Mutating an antibody against a PqqD family protein

A tyrosine, separated from a second tyrosine by a single leucine, sits on a strand of the target, a bacterial PqqD family protein. The site examined here included that strand, other strands, loops and helices. Every structure and binding verdict below came from computation, not experiment.

Target sequence: MLTIDTRLCLSEDVVFQSLGDGQETVLVSLKTGYLYSCNDTTRTFLEAVDGKKTLAEIGRELLAVFKVSEDRVIADLRSLADRMLAEGLVSVANGKSA

Starting antibody Fv: VH: QVQLVQSGAEVKKPGSSVKVSCKASGGTFTLLTLSWVRQAPGQGLEWMGWIVPIGGKANYAQKFQGRVIITADESSNTAYMELNSLKSEDTAVYYCAKPIPLMEAQSFGLNLVNVLIWGQGTMVTVSS VL: DIVLTQTPLSLPVSLGDQASISCRSSQSLVHSNGDTFLHWYLQKPGQSPKLLIYKVSNRFSGVPDRFSGSGSGTDFTLKISRVEAEDLGVYFCSQHTHTPPYTFGAGTKLELK

Folding the sequences together gives this model.
Amino acid sequence: MLTIDTRLCLSEDVVFQSLGDGQETVLVSLKTGYLYSCNDTTRTFLEAVDGKKTLAEIGRELLAVFKVSEDRVIADLRSLADRMLAEGLVSVANGKSA
Amino acid sequence: QVQLVQSGAEVKKPGSSVKVSCKASGGTFTLLTLSWVRQAPGQGLEWMGWIVPIGGKANYAQKFQGRVIITADESSNTAYMELNSLKSEDTAVYYCAKPIPLMEAQSFGLNLVNVLIWGQGTMVTVSS
Amino acid sequence: DIVLTQTPLSLPVSLGDQASISCRSSQSLVHSNGDTFLHWYLQKPGQSPKLLIYKVSNRFSGVPDRFSGSGSGTDFTLKISRVEAEDLGVYFCSQHTHTPPYTFGAGTKLELK
């Protein structure tokens, strides 16, 4: 179970790309061959993951872009991160405080 | 709408090779994963392998390891399947198939995409 | 290594009949994310397979509501409430729940009596 102070990296075997305007983003695990469909909020999260920002910092970036409550963003972001960790799409960074 | 259009039928001799193309057109999907599946006359579907063009990585069914080469040219939205050392048992219709995105309403959508749409098929006949 | 067993292999019907096709998996098709990646395709004579039902019970866009899917774990069913001439062909279940190889059932031929 990840905390909001956790820093994440995308796994080195993961790539993602937008399919175009108004379309979902595709994320692929090169290790497993699994293909995932991502919405705009997940794409924005993926773009923000850099091994340096905490989940809390990423959550604040999302609040600046999307019209959602802070409590919902934090809960949903932790849930997304836990799922991605379990599926091998991210790893916990041994990162430093910014 | 995304459509998959394959190259035309081929007649080949045993021991030769065939290379089938599959061009994706229409819609907004420019970067795709593609599978190749074959169907011998009167038989079921047999998955041959998968390519992920973003990473250029192909994954092959064990039966076809060493005989099949799957590649993609993203600039032309075209995937290729080459099957070497052809035998009469390789007579089949060869299909390309690609996954399609499935929409779910979620704050952070992350959904596996494993359903396929299919090309029209390419008949390859290996005659002795 | 997942084997999908379809029954029956041939299903003779009259137009307007109900039809029921079974697909049984040698292993659970429930992915660790909670989804069940069991899909149904129809291959009409001389055509490529077309998606009908994805993830057990979800009709693909444009598929008539006379098609329904159900099941869980290892046992799955496709039903057609009133068979029409355009429904004739071979029905395949497929699984993409586990990493390659992906597998298909042997098919069920829906044909006129």
């Amino acid at each position: 179970m990840l905390t909001i102070d956790t820093r994440l990296c995308l796994s080195e075997d993961v790539v993602f790309q937008s399919l175009g305007d108004g379309q979902e983003t595709v994320l692929v695990s090169l290790k497993t061959g699994y293909l995932y469909s991502c919405n705009d909020t997940t794409r924005t999260f993926l773009e923000a993951v850099d091994g340096k920002k905490t989940l809390a910092e990423i959550g604040r970036e999302l609040l600046a872009v999307f019209k959602v409550s802070e409590d919902r963003v934090i809960a949903d972001l932790r849930s997304l991160a836990d799922r991605m960790l379990a599926e091998g799409l991210v790893s916990v960074a041994n990162g430093k405080s910014a | 709408q995304v459509q998959l259009v394959q190259s035309g039928a081929e007649v080949k001799k045993p021991g030769s090779s065939v290379k089938v193309s599959c061009k994706a057109s229409g819609g907004t999907f420019t970067l795709l994963t593609l599978s190749w599946v074959r169907q011998a006359p009167g038989q079921g579907l047999e998955w041959m392998g998968w390519i992920v063009p973003i990473g250029g990585k192909a994954n092959y069914a064990q039966k076809f390891q060493g005989r099949v080469i799957i590649t993609a040219d993203e600039s032309s939205n075209t995937a290729y399947m080459e099957l070497n050392s052809l035998k009469s048992e390789d007579t089949a219709v060869y299909y390309c198939a690609k996954p399609i995105p499935l929409m779910e309403a979620q704050s952070f959508g992350l959904n596996l995409v494993n359903v396929l749409i299919w090309g029209q098929g390419t008949m390859v006949t290996v005659s002795s | 290594d997942i084997v999908l067993t379809q029954t029956p292999l041939s299903l003779p019907v009259s137009l307007g009949d109900q039809a029921s096709i079974s697909c049984r998996s040698s292993q659970s098709l429930v992915h660790s994310n909670g989804d069940t990646f069991l899909h149904w395709y129809l291959q009409k004579p001389g055509q490529s397979p077309k998606l009908l039902i994805y993830k057990v019970s979800n009709r693909f866009s444009g598929v008539p509501d006379r098609f329904s899917g159900s099941g869980s774990g290892t046992d799955f069913t496709l039903k057609i409430s009133r068979v029409e001439a355009e429904d004739l062909g071979v029905y395949f279940c497929s699984q993409h729940t586990h990493t390659p190889p992906y597998t298909f059932g042997a098919g069920t031929k829906l044909e006129l009596k």

Antibody residues are marked heavy or light and numbered sequentially along each chain; all other residues are the target's. Each step mutated the running best, initially the starting Fv, which could not be placed reliably on the target.

The first step changed heavy Pro101 and Leu102, both in CDR-H3 and without known contacts, to Lys. With these mutations, predicted affinity fell. The binding mode remained uncertain, so contacts could not say why, and the starting design stayed.

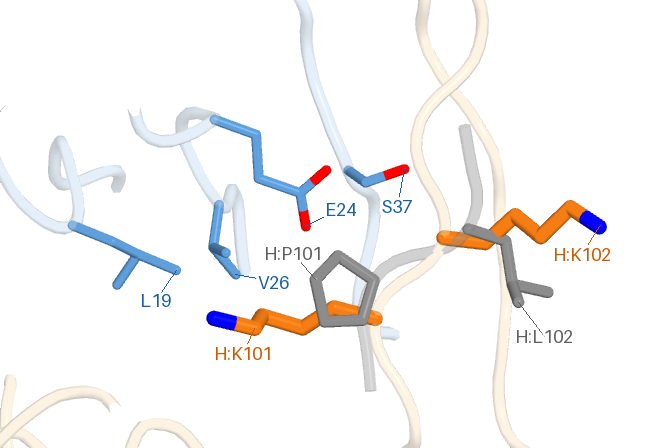
Heavy Pro101 and Leu102 to Lys, with old side chains gray, new ones orange, and target Leu19, Glu24, Val26 and Ser37 blue. Dashes in these pictures mark polar contacts in a single prediction; the text goes by what most predictions agree on, which may be fewer bonds.

Next came heavy Phe29 to Tyr in CDR-H1, with heavy Gly109 to Phe and Val113 to Met in CDR-H3, none having an established partner. When these were modeled, the complex was essentially unaffected. The larger side chains gave no dependable placement and were dropped.

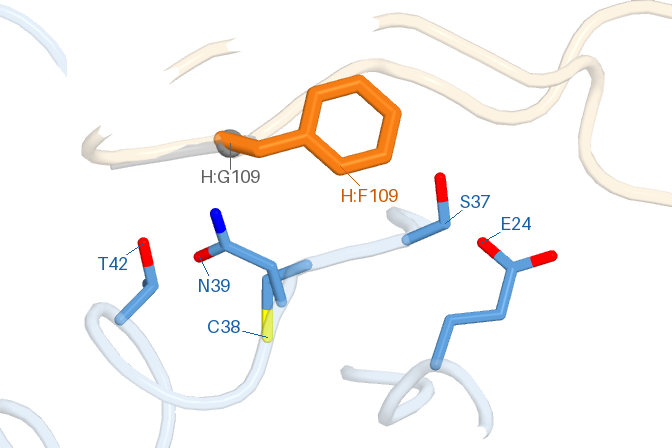
Heavy Gly109 to Phe, with target Glu24, Ser37, Cys38, Asn39 and Thr42.

Step three combined heavy Ile54 to Gln in CDR-H2, heavy Leu102 to Glu, and light His31 to Asp in CDR-L1, again without known contacts. The computed call was that binding was down. No trustworthy interface emerged to explain it, and the set was discarded.

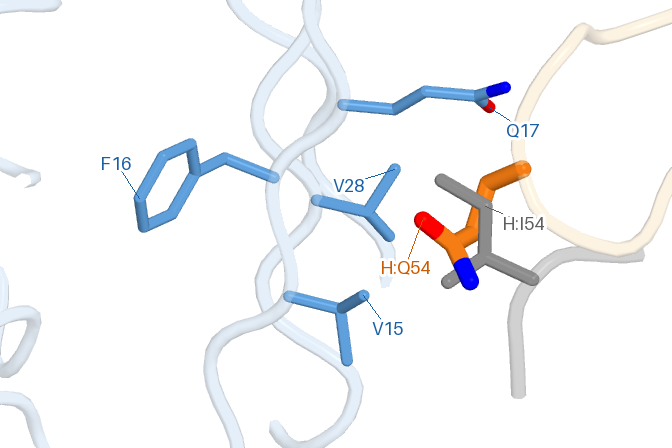
Heavy Ile54 to Gln, with target Val15, Phe16, Gln17 and Val28.

Step four took heavy Met103 to Phe, Ser107 to Pro and Leu112 to Gly, three CDR-H3 positions with no assigned contacts. The predicted association improved greatly, and this became the running best. A defined interface appeared: heavy Phe103 grazed Glu24, heavy Pro107 grazed Asn39, and the heavy Gly112 backbone hydrogen-bonded to Tyr34. Such modest contacts suggested an effect on loop shape, since proline restricts a backbone and glycine frees it, but no single mutation could be credited.

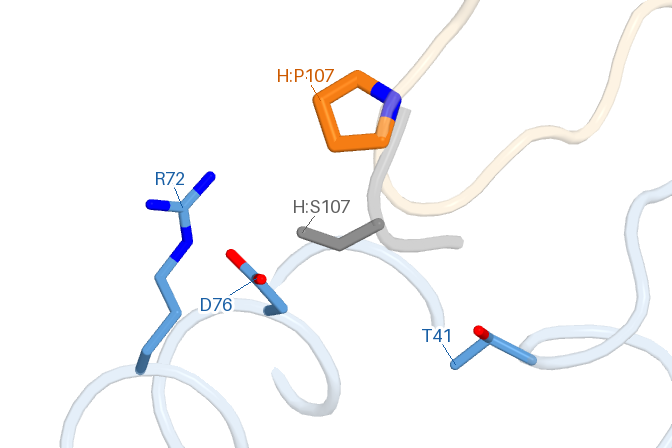
Heavy Ser107 to Pro, with target Thr41, Arg72 and Asp76.

Heavy Phe103 to Leu was then tried with heavy Asn111 and Asn114 to Asp. Heavy Phe103 had brushed Glu24, heavy Asn111 had paired backbone to backbone with Ser37, and heavy Asn114 had rested on Tyr34 and Leu35, hydrogen-bonding to the latter's backbone. Predicted affinity fell steeply, and the set was rejected. The placement became unreliable again, perhaps because two negative charges were costly to bury against an uncharged strand.

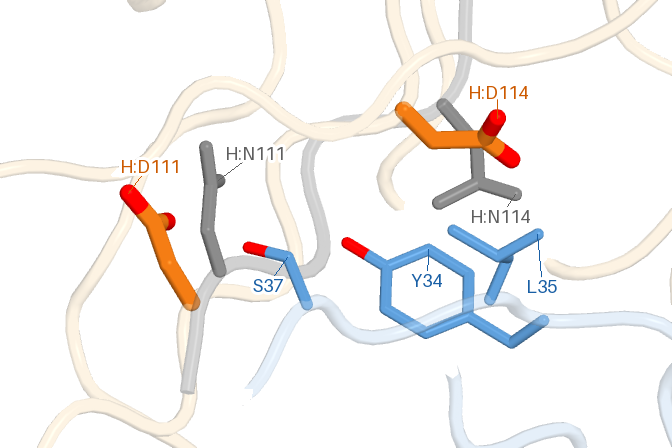
Heavy Asn111 and Asn114 to Asp, with target Tyr34, Leu35 and Ser37.

Step six changed heavy Leu31 to Phe and Thr33 to Gln in CDR-H1. The leucine had covered Val15, Gln17, Val26 and Val28, while the threonine had touched Gly33 and hydrogen-bonded to its backbone. The modeled complex was destabilized, and neither mutation was kept. The phenylalanine traded Val26 for Phe16, and the glutamine lost the hydrogen bond, possibly being too long for it.

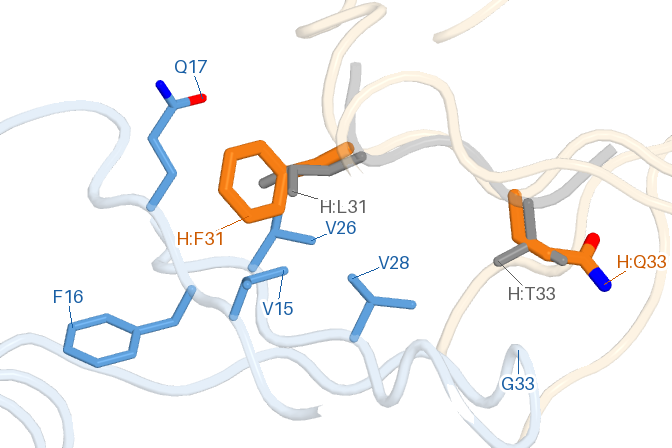
Heavy Leu31 to Phe and Thr33 to Gln, with target Val15, Phe16, Gln17, Val26, Val28 and Gly33.

Step seven brought heavy Pro101 to Val, heavy Glu104 to Ser, and light Pro100 to Ala in CDR-L3. The heavy proline had skimmed Leu35 and Ser37, the glutamate had lacked a lasting partner, and the light proline had leaned on Thr32. Computed binding was up, making this the running best. Heavy Val101 settled against Leu35, Tyr36 and Ser37, while the other two made no steady contact, and light His98 gained Glu87. Valine favors an extended backbone and plausibly suited this strand, though its effect was not isolated.

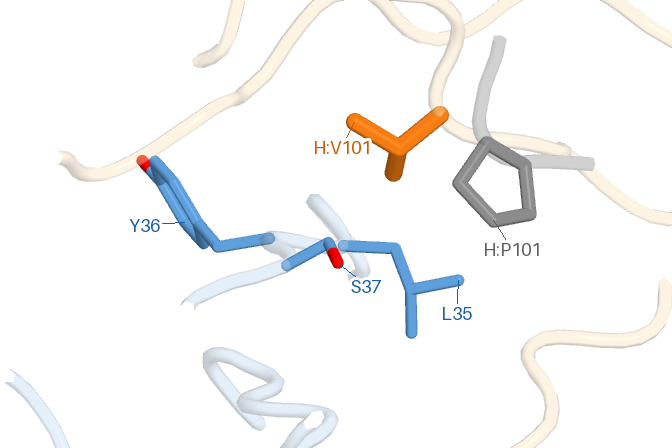
Heavy Pro101 to Val, with target Leu35, Tyr36 and Ser37.

Heavy Asn114 to Phe came next, with light His96 to Asn. The asparagine had held Tyr34 and Leu35, and the histidine had just reached Tyr34. The predicted association deteriorated sharply, and the pair was discarded. Heavy Phe114 lay across Leu35, Tyr36 and Ser37 without the hydrogen bond to Leu35. Light Asn96 gained a backbone hydrogen bond to Tyr34, but heavy Gly112 lost its own. A ring probably could not replace the small amide's polar anchoring.

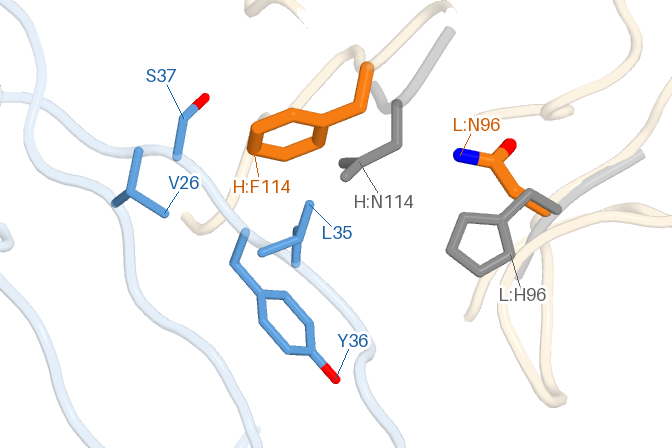
Heavy Asn114 to Phe and light His96 to Asn, with the old binder laid onto the new pose and target Val26, Leu35, Tyr36 and Ser37.

Step nine made heavy Phe103 to Gln, heavy Phe108 to His and light Phe37 to Trp. Heavy Phe108 had nestled among Thr41, Leu62, Val73, Asp76 and Leu77, with a backbone hydrogen bond to Thr41; the other two had brushed Ser37 and Tyr34, respectively. Predicted affinity fell, so the running best stood. The histidine moved to Leu80 and Arg83, and the others lost contact. The largely hydrophobic pocket between helices likely disfavored a polar ring.

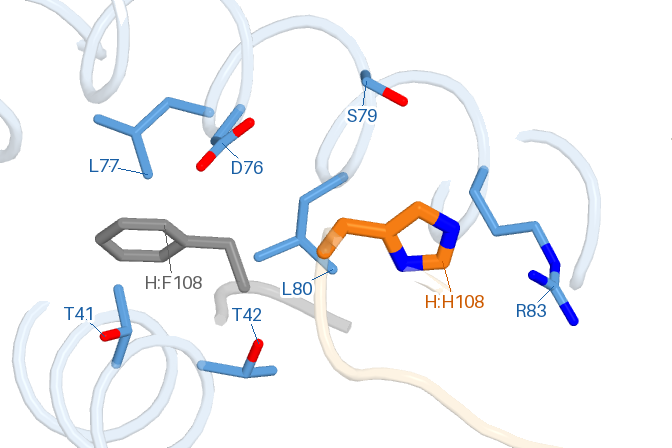
Heavy Phe108 to His, with target Thr41, Thr42, Asp76, Leu77, Ser79, Leu80 and Arg83.

Heavy Ile54 to Phe, heavy Val101 to Tyr and light His98 to Tyr followed. The isoleucine had touched Val15, the valine Leu35 through Ser37, and the histidine Tyr34 and Glu87, hydrogen-bonding to the glutamate. The modeled complex was strongly destabilized, and all three were dropped. Heavy Phe54 added Leu30, but heavy Tyr101 lost Tyr36 and light Tyr98 lost the hydrogen bond. The larger rings may have fitted less closely.

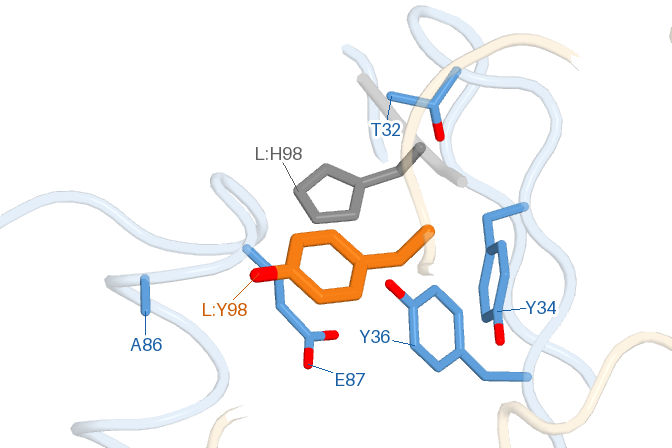
Light His98 to Tyr, with target Thr32, Tyr34, Tyr36, Ala86 and Glu87.

Step eleven changed heavy Pro107, which had skimmed Asn39 and Thr41, to His, and heavy Leu110, which had rested on Tyr36, to Ser. The computed call was binding far down, and the pair was rejected. The histidine only grazed Asn39, the serine found no partner, and the antibody shifted. Heavy Phe108 lost its hydrogen bond to Thr41 and picked up Tyr36, Leu80 and Met84, perhaps filling space the leucine had vacated.

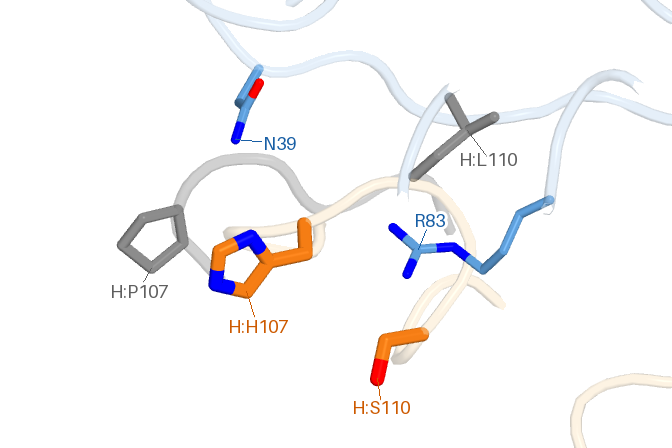
Heavy Leu110 to Ser and Pro107 to His, with the old binder laid onto the new pose and target Asn39 and Arg83.

Step twelve tried heavy Gln106 to His, heavy Val113 to Tyr and light Phe37 to Ile. The glutamine had made a backbone hydrogen bond to Asn39, and the others had lightly touched Tyr34. The predicted association deteriorated, and nothing was kept. Heavy His106 merely brushed Asn39 and Asp76, heavy Tyr113 added nothing, and light Ile37 lost contact. The bonds to Asn39 and from heavy Phe108 to Thr41 both vanished, suggesting a disturbed loop tip.

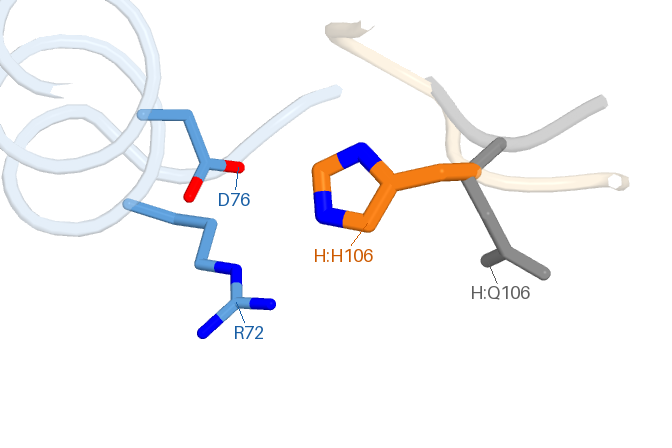
Heavy Gln106 to His, with target Arg72 and Asp76.

Then came heavy Pro99 to Leu and Val101 to Phe, both previously against Leu35, the valine also against Tyr36 and Ser37. Predicted affinity fell steeply, leaving the running best unchanged. The leucine moved to Tyr34 and the phenylalanine kept the valine's partners, but heavy Asn111 and Phe108 lost their backbone bonds to Ser37 and Thr41. Extra bulk may have pried the loop off the strand.

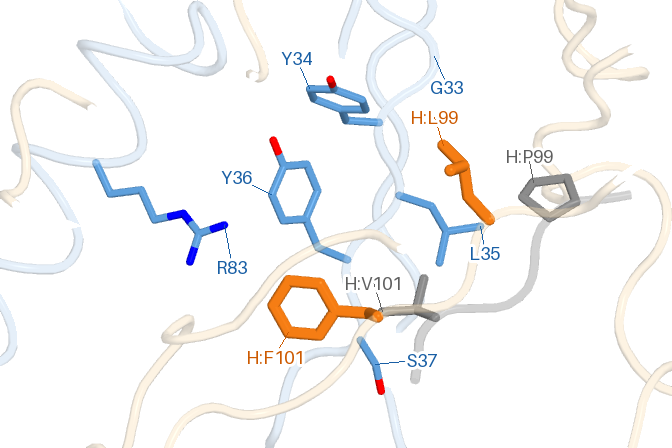
Heavy Val101 to Phe and Pro99 to Leu, with target Gly33, Tyr34, Leu35, Tyr36, Ser37 and Arg83.

Step fourteen combined heavy Trp50 to Ile, Phe108 to Leu and Asn111 to Arg. The tryptophan, in CDR-H2, had covered Lys31, Thr32 and Gly33, the phenylalanine had filled the helical pocket, and the asparagine had paired with Ser37. The modeled complex was greatly destabilized, and the set was dropped. Heavy Leu108 stayed in the pocket without the Thr41 hydrogen bond, and heavy Arg111 kept the pairing. Heavy Ile50 hardly reached Thr32 and Gly33, and heavy Thr33 lost its hydrogen bond, so removing the broad indole plausibly contributed.

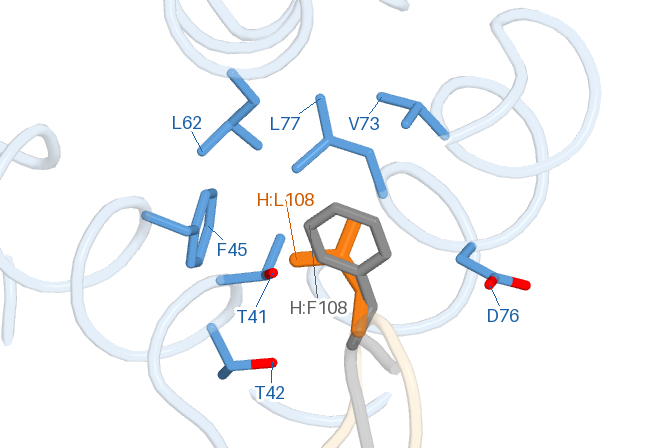
Heavy Phe108 to Leu, with target Thr41, Thr42, Phe45, Leu62, Val73, Asp76 and Leu77.

Step fifteen made heavy Pro107 to Ser, heavy Asn114 to Ile and light His96 to Phe. The proline had grazed Asn39 and Thr41, the asparagine had gripped Tyr34 and Leu35, and the histidine had grazed Tyr34. Computed binding was far down, and these too were discarded. No reliable placement remained. Lost loop rigidity or the missing amide could each have been responsible.

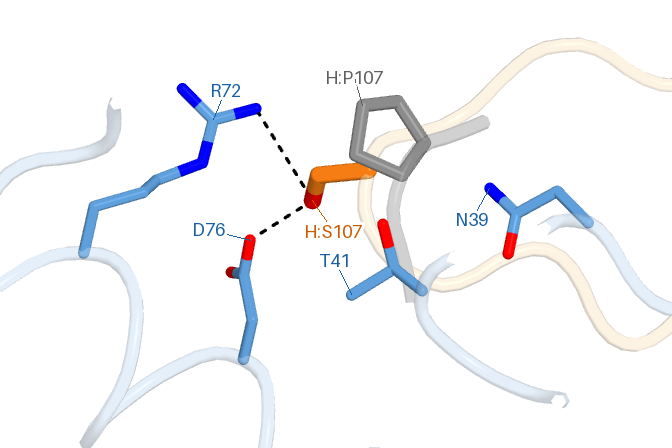
Heavy Pro107 to Ser, with target Asn39, Thr41, Arg72 and Asp76.

Heavy Leu102 to Arg was next paired with light Asn33 to Asp in CDR-L1. The leucine had lacked a steady contact, and the asparagine had brushed Glu87. The predicted association improved, giving a new running best. Light Asp33 formed a salt bridge with Arg83, heavy Arg102 grazed Ser37, and heavy Phe103 gained Gln23, Glu24 and Cys38, although heavy Gly112 lost its bond to Tyr34. Charge pairing was a likely contributor, but neither mutation was tested alone.

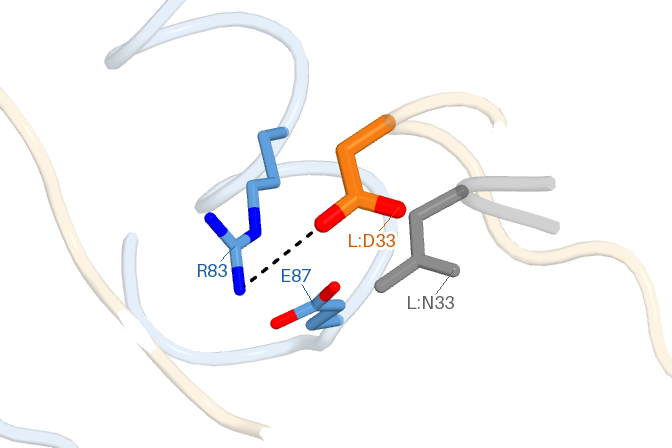
Light Asn33 to Asp, with target Arg83 and Glu87.

Step seventeen tried heavy Leu31 to Phe, heavy Asn111 to Leu and light Thr97 to Val. The leucine had spanned Val15, Phe16, Gln17, Val26 and Val28, while the other two had made backbone hydrogen bonds to Ser37 and Tyr34, respectively. Predicted affinity fell sharply, and the set was rejected. Heavy Phe31 left the surface, heavy Leu111 kept its pairing, and light Val97 lost its bond. Heavy Thr33 also lost its bond to Gly33, suggesting a wider loosening.

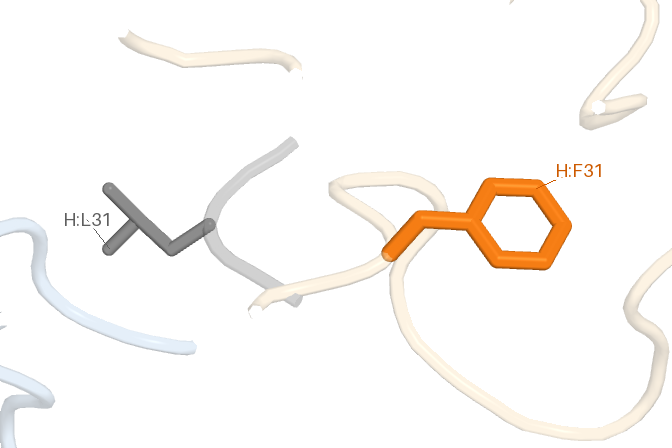
Heavy Leu31 to Phe, with the old binder laid onto the new pose and no target residue near enough to draw.

Step eighteen joined heavy Leu31 to Phe with heavy Thr28 to Ile and Gly55 to Arg. The leucine had covered the same patch, the threonine had skimmed Gln17 and Leu19, and the glycine Leu30. The modeled complex was about as stable as before, so the running best stayed. Heavy Ile28 settled on Leu19, heavy Arg55 on Leu30, and heavy Phe31 kept everything but Val26. The phenylalanine thus seemed tolerable here, and may not have caused the earlier losses by itself.

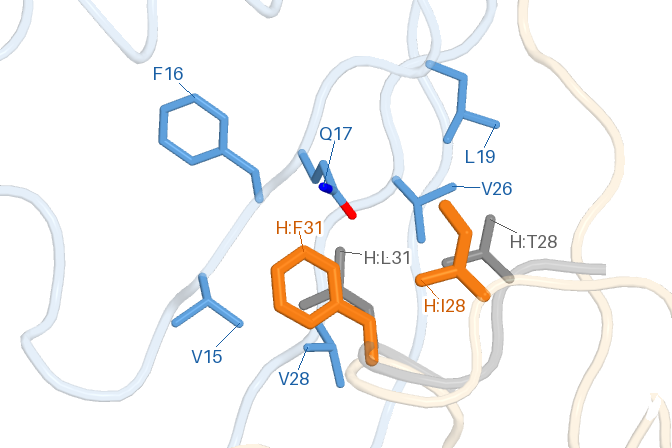
Heavy Leu31 to Phe and Thr28 to Ile, with target Val15, Phe16, Gln17, Leu19, Val26 and Val28.

The best design overall came from step sixteen, with a confidently modeled interface and far better predicted binding than the start. It carried heavy Val101, Arg102, Phe103, Ser104, Pro107 and Gly112, plus light Asp33 and Ala100.

Final Fv: VH: QVQLVQSGAEVKKPGSSVKVSCKASGGTFTLLTLSWVRQAPGQGLEWMGWIVPIGGKANYAQKFQGRVIITADESSNTAYMELNSLKSEDTAVYYCAKPIVRFSAQPFGLNGVNVLIWGQGTMVTVSS VL: DIVLTQTPLSLPVSLGDQASISCRSSQSLVHSDGDTFLHWYLQKPGQSPKLLIYKVSNRFSGVPDRFSGSGSGTDFTLKISRVEAEDLGVYFCSQHTHTAPYTFGAGTKLELK

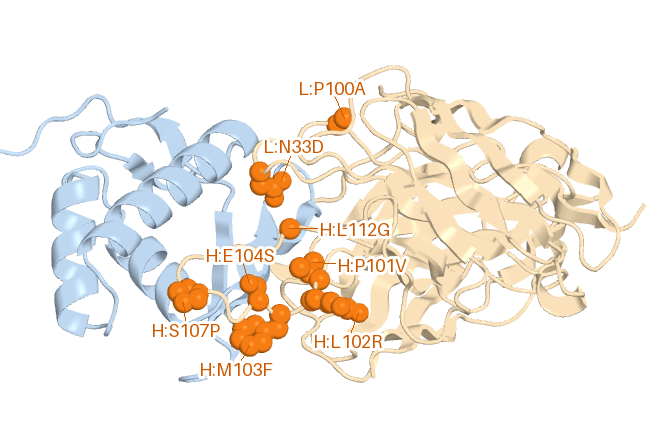
The final complex, with the target pale blue, the antibody pale orange and side chains differing from the start as orange spheres.

The predictions favored a CDR-H3 fitted closely along target Tyr34 to Ser37, with compact heavy Pro99 and Val101, a backbone pairing at heavy 111, and the amide of heavy Asn114 bonding to Leu35. They favored heavy Pro107 and Gly112, probably for loop shape, heavy Phe103 near Glu24 and Cys38, heavy Phe108 in the helical pocket, and a hydrophobic heavy Leu110 against Tyr36, Leu80 and Met84. Around these, they favored heavy Leu31 on the valine-rich patch, heavy Thr33 and the broad Trp50 at Gly33, light CDR-L3 around Tyr34 with light His98 beside Glu87, and an acidic light 33 facing Arg83.

Since mutations always came in groups, the cautions applied to combinations. The predictions disfavored designs with large rings at heavy 101, polar side chains at heavy 108 or 110, or replacements for heavy Trp50, Pro107, Asn111 or Asn114. Added contacts often failed to compensate when backbone hydrogen bonds were lost.